# Reading a nanobody interface on a cupin protein

The target is a eukaryotic cupin type-2 domain-containing protein. Its site combines strands and loops bearing aromatic, polar and charged side chains. The binder is a nanobody of 122 residues.

Target sequence: MLRPFQSRPLATNGHKLREDGSRPRPVPTAALKVEKWDERRDGSLSKASVAEKLRKQGYTTNFYTFNPGTVFPDHSHQCHKKDSIVSGRMLFRMKGEEIVLQPGDMLEVPKGATHYAAVVGADPVVFVDASKK

Starting nanobody: EVQLQASGGGFVQPGGSLRLSCAASGATSSIGVMGWFRQAPGKEREFVSAILFMMDGIHYYADSVKGRFTISRDNSKNTVYLQMNSLRAEDTATYYCAWSNEVTLFFRFDYWGQGTQVTVSS

Backbone model:
Amino acid sequence: MLRPFQSRPLATNGHKLREDGSRPRPVPTAALKVEKWDERRDGSLSKASVAEKLRKQGYTTNFYTFNPGTVFPDHSHQCHKKDSIVSGRMLFRMKGEEIVLQPGDMLEVPKGATHYAAVVGADPVVFVDASKK
Amino acid sequence: EVQLQASGGGFVQPGGSLRLSCAASGATSSIGVMGWFRQAPGKEREFVSAILFMMDGIHYYADSVKGRFTISRDNSKNTVYLQMNSLRAEDTATYYCAWSNEVTLFFRFDYWGQGTQVTVSS
Repeated sequence: MLRPFQSRPLATNGHKLREDGSRPRPVPTAALKVEKWDERRDGSLSKASVAEKLRKQGYTTNFYTFNPGTVFPDHSHQCHKKDSIVSGRMLFRMKGEEIVLQPGDMLEVPKGATHYAAVVGADPVVFVDASKK
Repeated sequence: EVQLQASGGGFVQPGGSLRLSCAASGATSSIGVMGWFRQAPGKEREFVSAILFMMDGIHYYADSVKGRFTISRDNSKNTVYLQMNSLRAEDTATYYCAWSNEVTLFFRFDYWGQGTQVTVSS
């Protein structure tokens, strides 16, 4: 749905921020920067191989499993992140764009960038939280 | 079961500061969420702030307190603090802390403390 064009939602759960009467929709940047898994380059997809690829890129990694129904309302981090999916599917919304990350996908989230995330579907998500200082 | 003890309330003049704390004990989850809510007489309980105990401590504020309130945590003590600066008369309320063992839509919380009174009056 087109909204005129609102400042980005900050606390989406329970909050309906009015767009203000001056609002062109922000043009989405071409993109959320999503890296795809390539088995020739990266090996078979697994928790270990995802973590190893991220560590080679300089990230510190932690694993989480998020059950269906998990939602992270709009937030940001004080470090650069690369949010990575091993299994399951997770919706991300950032800068007016939405994408559903699939197994093997890695999304760069710049320091300070506001984003929303949610588990989609009935399967848990195996997630790698990767941070770079 | 999770038990919560909130403290730090008091009387303060407008523009003043208070620091609330909430200590959680019992069967807490490493991916838990602690939230602050408040309720003034005759009003519905409203969300104030929340912080997650995972990752880098993702946190949230109600619009009415952004820039004035700061939530933080001490993982070694399962304790969350709410630093309240630039207090206003409309901040007068009983403040409750709450805990959930999961991050869910709408931040539904199953465990609640008894509350601590904050009174901002000239």

Every structure and outcome here is a computer prediction, with no binding measured. Residues are numbered sequentially along each chain, without an antibody numbering scheme. All swaps are in the binder, and each mutant is made from and compared with the baseline, the best design so far.

## CDR2 and CDR3 around the target's loops

Does changing Asp56 to Glu gain or lose affinity?

Prediction: Neither; affinity is conserved. In CDR2, Asp56 packs against target His77 and hydrogen-bonds to it. The longer Glu keeps both interactions and, in a shifted pose, forms a salt bridge with target Lys81. That brings no clear benefit, so the baseline stays.

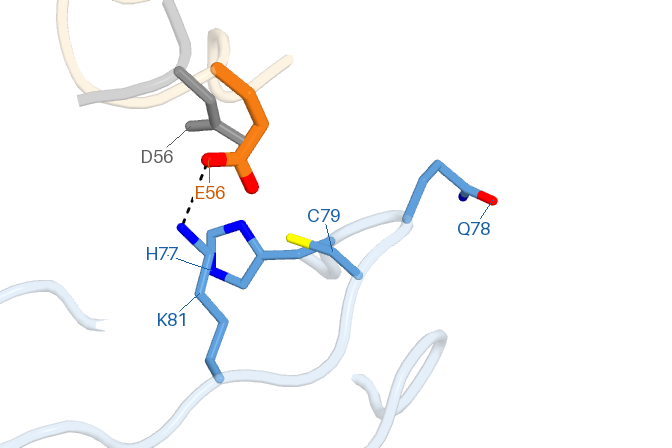
Asp56 to Glu beside target His77 and Lys81, with the old side chain gray, the new one orange and target residues blue. Dashes in these pictures mark polar contacts in a single prediction; only those that persist from model to model count as bonds in the text.

Does Leu105 to Gly leave affinity intact?

Prediction: Yes, it is intact. Leu105 in CDR3 rests against target Val71, which Gly only grazes as the pose shifts. This hydrophobic contact seems dispensable, and the baseline is unchanged.

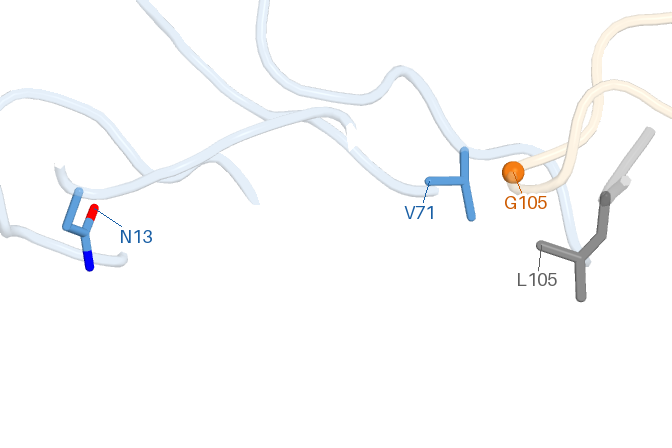
Leu105 to Gly near target Asn13 and Val71.

Could Ile58 to Thr with Phe106 to Ile give a tighter hold on the target?

Prediction: No, a looser hold, and the mutant cannot be placed reliably. Ile58 in CDR2 lies against target Phe72, His75 and His77, while Phe106 in CDR3 has no lasting contact. A smaller, more polar Thr may cover those rings poorly, though either swap could be responsible. Neither is kept.

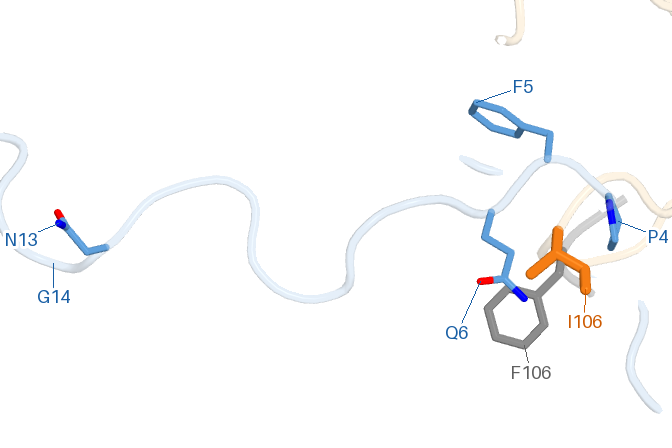
Phe106 to Ile near target Pro4, Phe5, Gln6, Asn13 and Gly14.

Is Leu52 to Ala with Phe106 to Pro a gain, a loss or neutral for binding?

Prediction: Neutral. Leu52 in CDR2 packs against target Phe72, whereas neither new residue makes a lasting contact. As the binder shifts, its Val103 also leaves target Phe72, and its Tyr60 loses a hydrogen bond to the backbone of target Pro73. New hydrogen bonds from the backbone of binder Met55, Gly57 and His59 to target Lys81, His77 and Ser76, respectively, may compensate. The baseline stays.

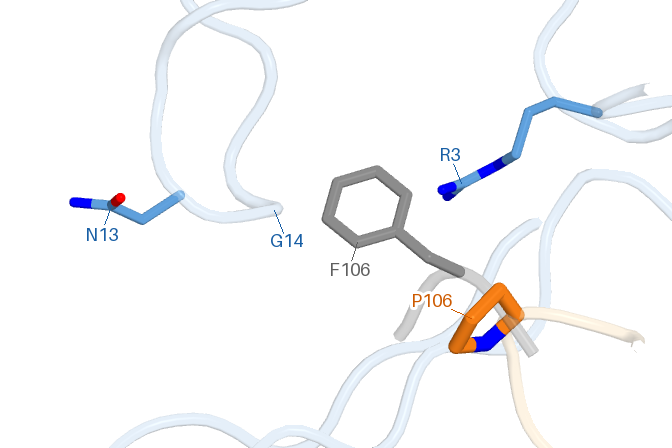
Phe106 to Pro near target Arg3, Asn13 and Gly14.

## The binder's loops across the aromatic patch

Suppose Ile31 to Gln and Phe106 to Asp were present. Would binding be poorer?

Prediction: No, better, and this mutant becomes the baseline. Ile31 in CDR1 has no stable partner, but in the shifted pose Gln packs against target Tyr64 and hydrogen-bonds to the backbone of target Thr65. Position 106 makes no steady contact before or after. An amide that reaches the strand is a plausible explanation, although the swaps are not tested separately.

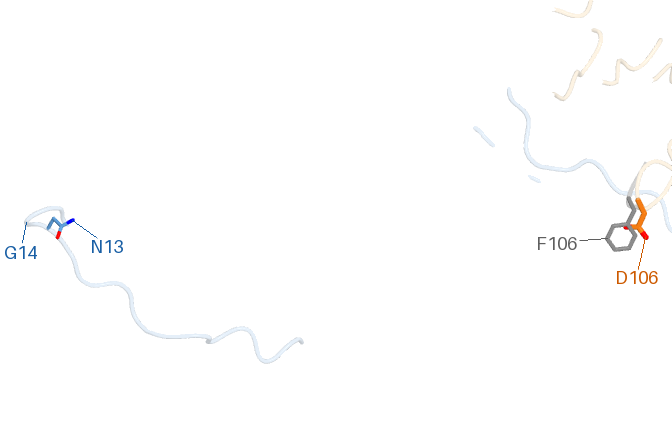
Phe106 to Asp near target Asn13 and Gly14.

Does combining Asp56 to Ser with Phe107 to Asn gain or lose affinity?

Prediction: Neither; it stays about level. In this baseline Asp56 forms a salt bridge with target Lys81, which uncharged Ser gives up. In CDR3, a light touch on target Pro73 gives way to one on target Phe5. The pose moves, and binder Gln31 loses its hydrogen bond. These polar links appear individually dispensable, but the mutant is not adopted.

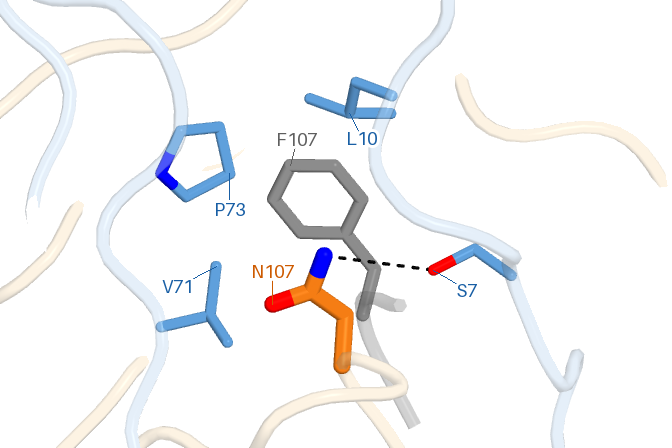
Phe107 to Asn near target Val71 and Pro73, with the old binder laid onto the new pose.

Do Leu52 to Trp and Met55 to Lys leave affinity intact?

Prediction: No, it drops sharply, with no dependable pose. Leu52 contacts target Phe72. Met55 in CDR2 packs against target Tyr64, Phe66, Phe72, Phe127 and Asp129, and its backbone hydrogen-bonds to that tyrosine. Lys may bring a charge into largely aromatic surroundings, and Trp may be too bulky. Their effects cannot be separated, and both are discarded.

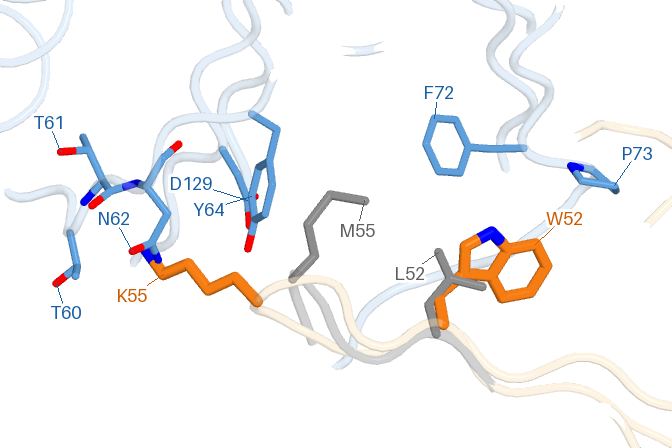
Met55 to Lys and Leu52 to Trp near target Tyr64, Phe72 and Asp129, with the mutant laid onto the baseline pose.

Could Asp56 to Tyr with Val103 to Leu tighten the hold?

Prediction: No, the hold loosens and the placement becomes uncertain. In the baseline, Asp56 pairs with target Lys81, and Val103 in CDR3 fits against target Thr70 and Phe72. Losing the charge is tolerated in the Ser56 mutant, so extra bulk at either position is the likelier problem. The baseline stays.

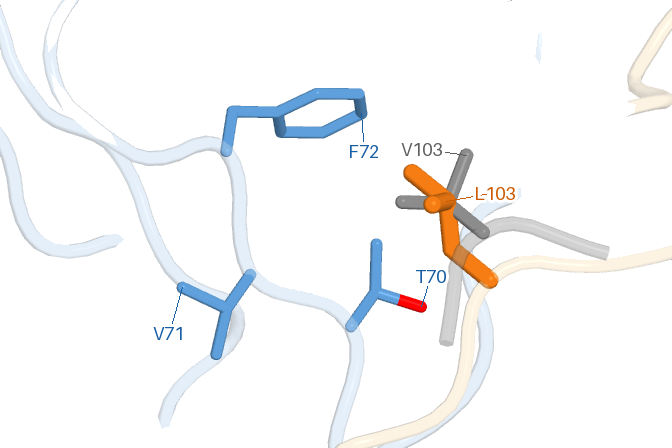
Val103 to Leu near target Thr70, Val71 and Phe72, with the mutant laid onto the baseline pose.

## CDR3 and its CDR2 neighbours

Is Glu102 to Gln a gain, a loss or neutral for binding?

Prediction: A gain, and the swap is carried forward. Glu102 in CDR3 just brushes target Asn67, while Gln lightly touches the target loop from Asn67 to Thr70. Elsewhere, binder Trp112 gains packing on target Leu2, and binder Val103 and Leu105 lose theirs on target Thr70 and Gly69. A neutral amide able to donate hydrogen bonds may suit this loop better than an acid, though such faint contacts leave the reason uncertain.

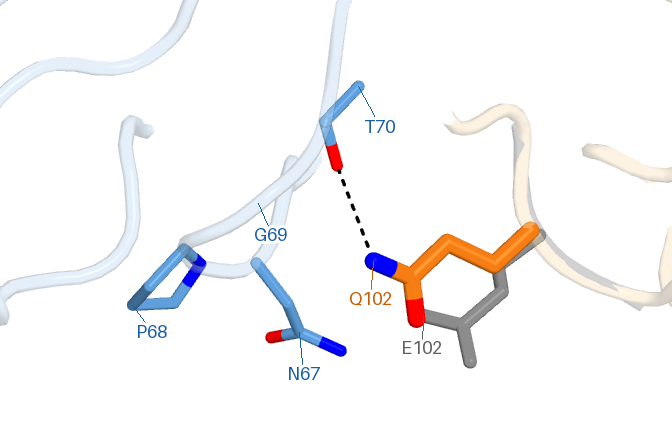
Glu102 to Gln beside target Asn67, Pro68, Gly69 and Thr70, with the old binder laid onto the new pose.

With Leu52 to Arg and Leu105 to Tyr, would binding be poorer?

Prediction: Yes, much poorer, and no credible pose emerges. The leucines pack against target Phe72 and Val71, respectively. Both positions have tolerated smaller residues, so crowding, or the charge on Arg, seems more likely than lost leucine contacts. Neither swap is kept.

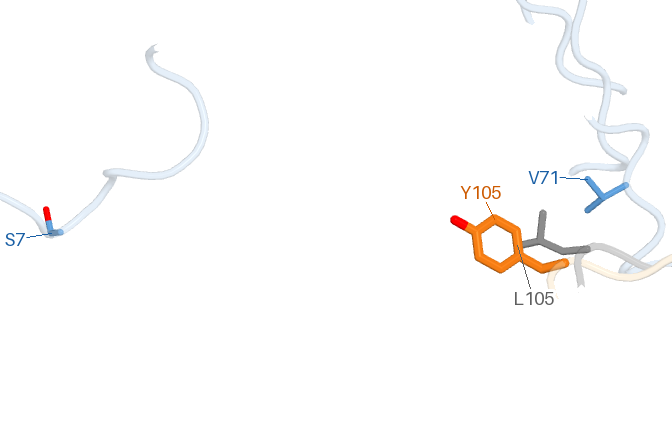
Leu105 to Tyr near target Ser7 and Val71.

Does pairing Met54 to Ile with Leu105 to Gly gain or lose affinity?

Prediction: It gains affinity, making this the new baseline. Met54 in CDR2 packs against target Tyr64, Phe66 and Phe72; Ile keeps the first two. Gly105 trades packing on target Val71 for glancing contact with it and target Pro73. The pose shifts, and binder Arg45 and Trp112 leave target Leu2. Gly105 alone is neutral in the starting design, which hints that the stiffer, branched Ile matters, although the background now differs.

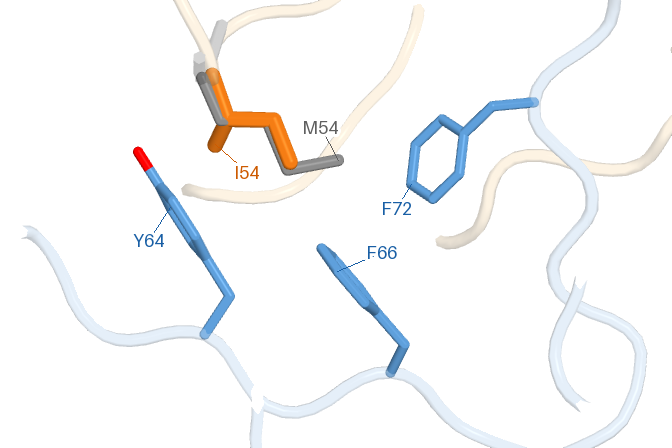
Met54 to Ile against target Tyr64, Phe66 and Phe72.

Does Thr104 to Asn leave affinity intact?

Prediction: No, it drops, and Thr stays. This CDR3 residue skims target Gly69 and Val71, and Asn adds only a light touch on target Thr70. Meanwhile binder Met55 leaves target Phe72 and picks up target His77 and Phe127. The branched Thr may help shape the loop, but the contacts give no clear explanation.

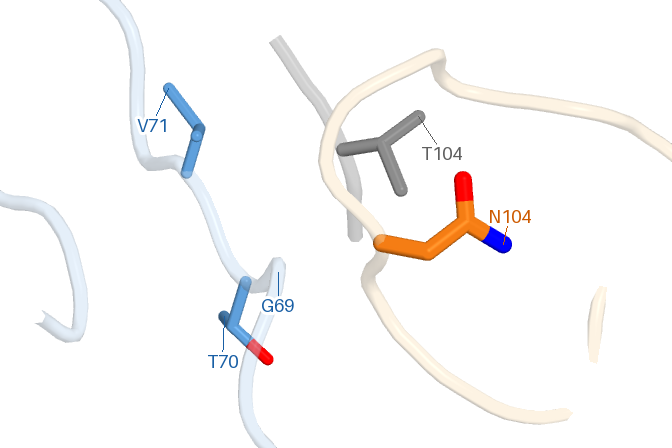
Thr104 to Asn beside target Gly69, Thr70 and Val71.

## Side chains facing the target's rings

Could Ile58 to Phe with Thr104 to Met give a tighter hold?

Prediction: No, a far looser one, so the baseline stands. Phe58 keeps the packing of Ile on target His75 and His77 and adds target Phe72, which binder Ile54 also reaches in the shifted pose. Met104, like Thr, only skims target Gly69 and Val71. The added contacts do not explain the loss; the larger ring or the removal of Thr104 could be responsible.

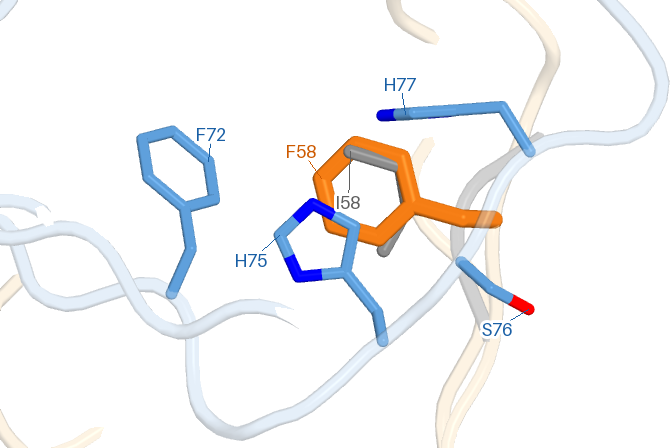
Ile58 to Phe near target Phe72, His75, Ser76 and His77, with the old binder laid onto the new pose.

Is Leu52 to Pro with Met55 to Phe a gain, a loss or neutral for binding?

Prediction: A gain, and both swaps enter the baseline. Phe55 keeps the packing of Met on target Tyr64, Phe66, Phe72 and Asp129 and adds target Phe127. Pro52 gives up the contact with target Phe72, and in the shifted pose binder Asp56 loses its salt bridge. A ring may fill this aromatic patch better, and Pro may stiffen CDR2, but neither swap is isolated.

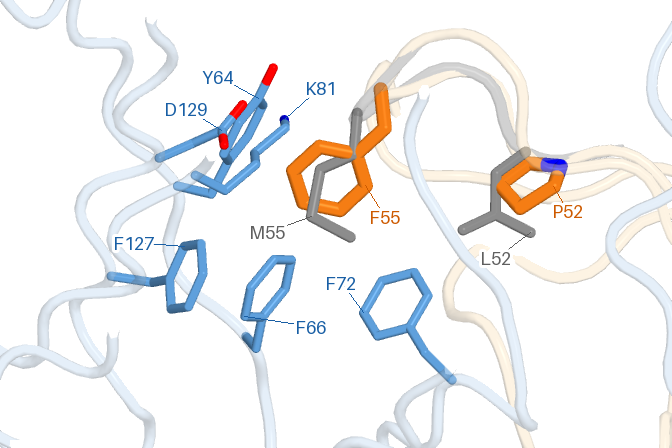
Met55 to Phe and Leu52 to Pro near target Tyr64, Phe66, Phe72 and Phe127, with the old binder laid onto the new pose.

Suppose Ile54 to Pro were present. Would binding be poorer?

Prediction: No, about as good as before. Both residues pack against target Tyr64, Phe66 and Phe72, suggesting that either compact nonpolar shape fits. As the pose shifts, binder Gln31 reaches target Phe66, the backbone of binder Phe55 hydrogen-bonds to target Tyr64, and binder Gln102 hydrogen-bonds to the backbone of target Asn67. These additions bring no clear advantage, and Ile stays.

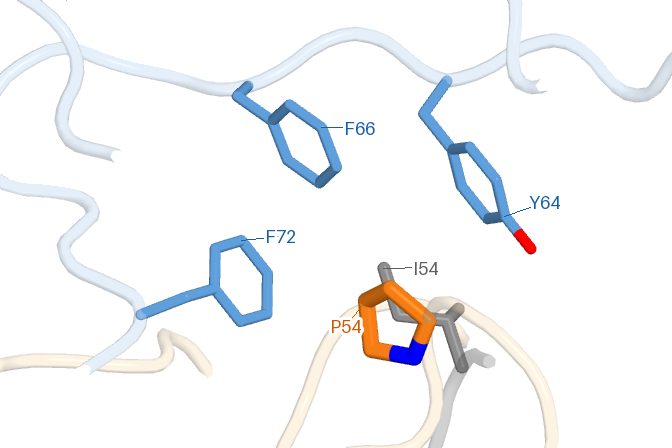
Ile54 to Pro against target Tyr64, Phe66 and Phe72.

## The interface as a whole

The best design carries Gln31, Pro52, Ile54, Phe55, Gln102, Gly105 and Asp106. It is predicted to bind far better than the starting nanobody, with a confidently modelled interface.

Final nanobody: EVQLQASGGGFVQPGGSLRLSCAASGATSSQGVMGWFRQAPGKEREFVSAIPFIFDGIHYYADSVKGRFTISRDNSKNTVYLQMNSLRAEDTATYYCAWSNQVTGDFRFDYWGQGTQVTVSS

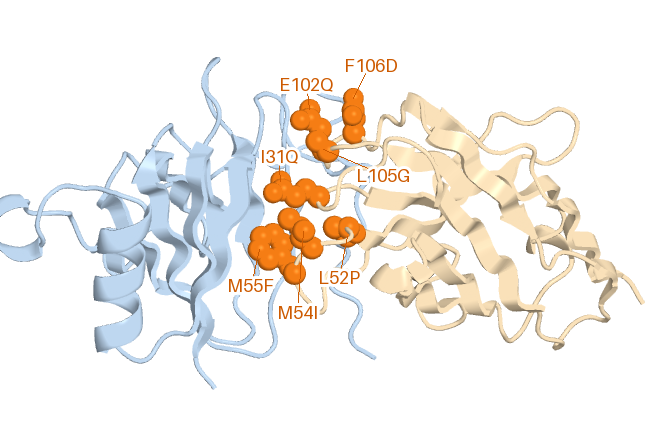
The final complex, with the target pale blue, the binder pale orange and side chains that differ from the start as orange spheres.

The predictions favor a hydrophobic CDR2 core, with a compact nonpolar residue at binder position 54 and Phe at 55 covering target Tyr64, Phe66 and Phe72, and the Phe also reaching target Phe127 and Asp129. Beside this core, binder Ile58 rests on target His75 and His77, while framework Tyr60 packs against target Pro73 and His75 and hydrogen-bonds to the proline's backbone.

At the rim, the models favor neutral amides: binder Gln31 bonds to the backbone of target Thr65, and binder Gln102 to target Thr70 and the backbone of target Pro68. Binder Val103 pairs backbones with target Val71 and packs against target Phe72, and binder Phe107 rests on target Pro73. A salt bridge to target Lys81 and a side chain at binder position 105 appear optional.

The predictions argue against replacing binder Thr104. Less firmly, since these swaps come in pairs, they disfavor bulky residues at binder positions 52, 56, 103 and 105, a positive charge at 52 or 55, and Thr or Phe in place of Ile58.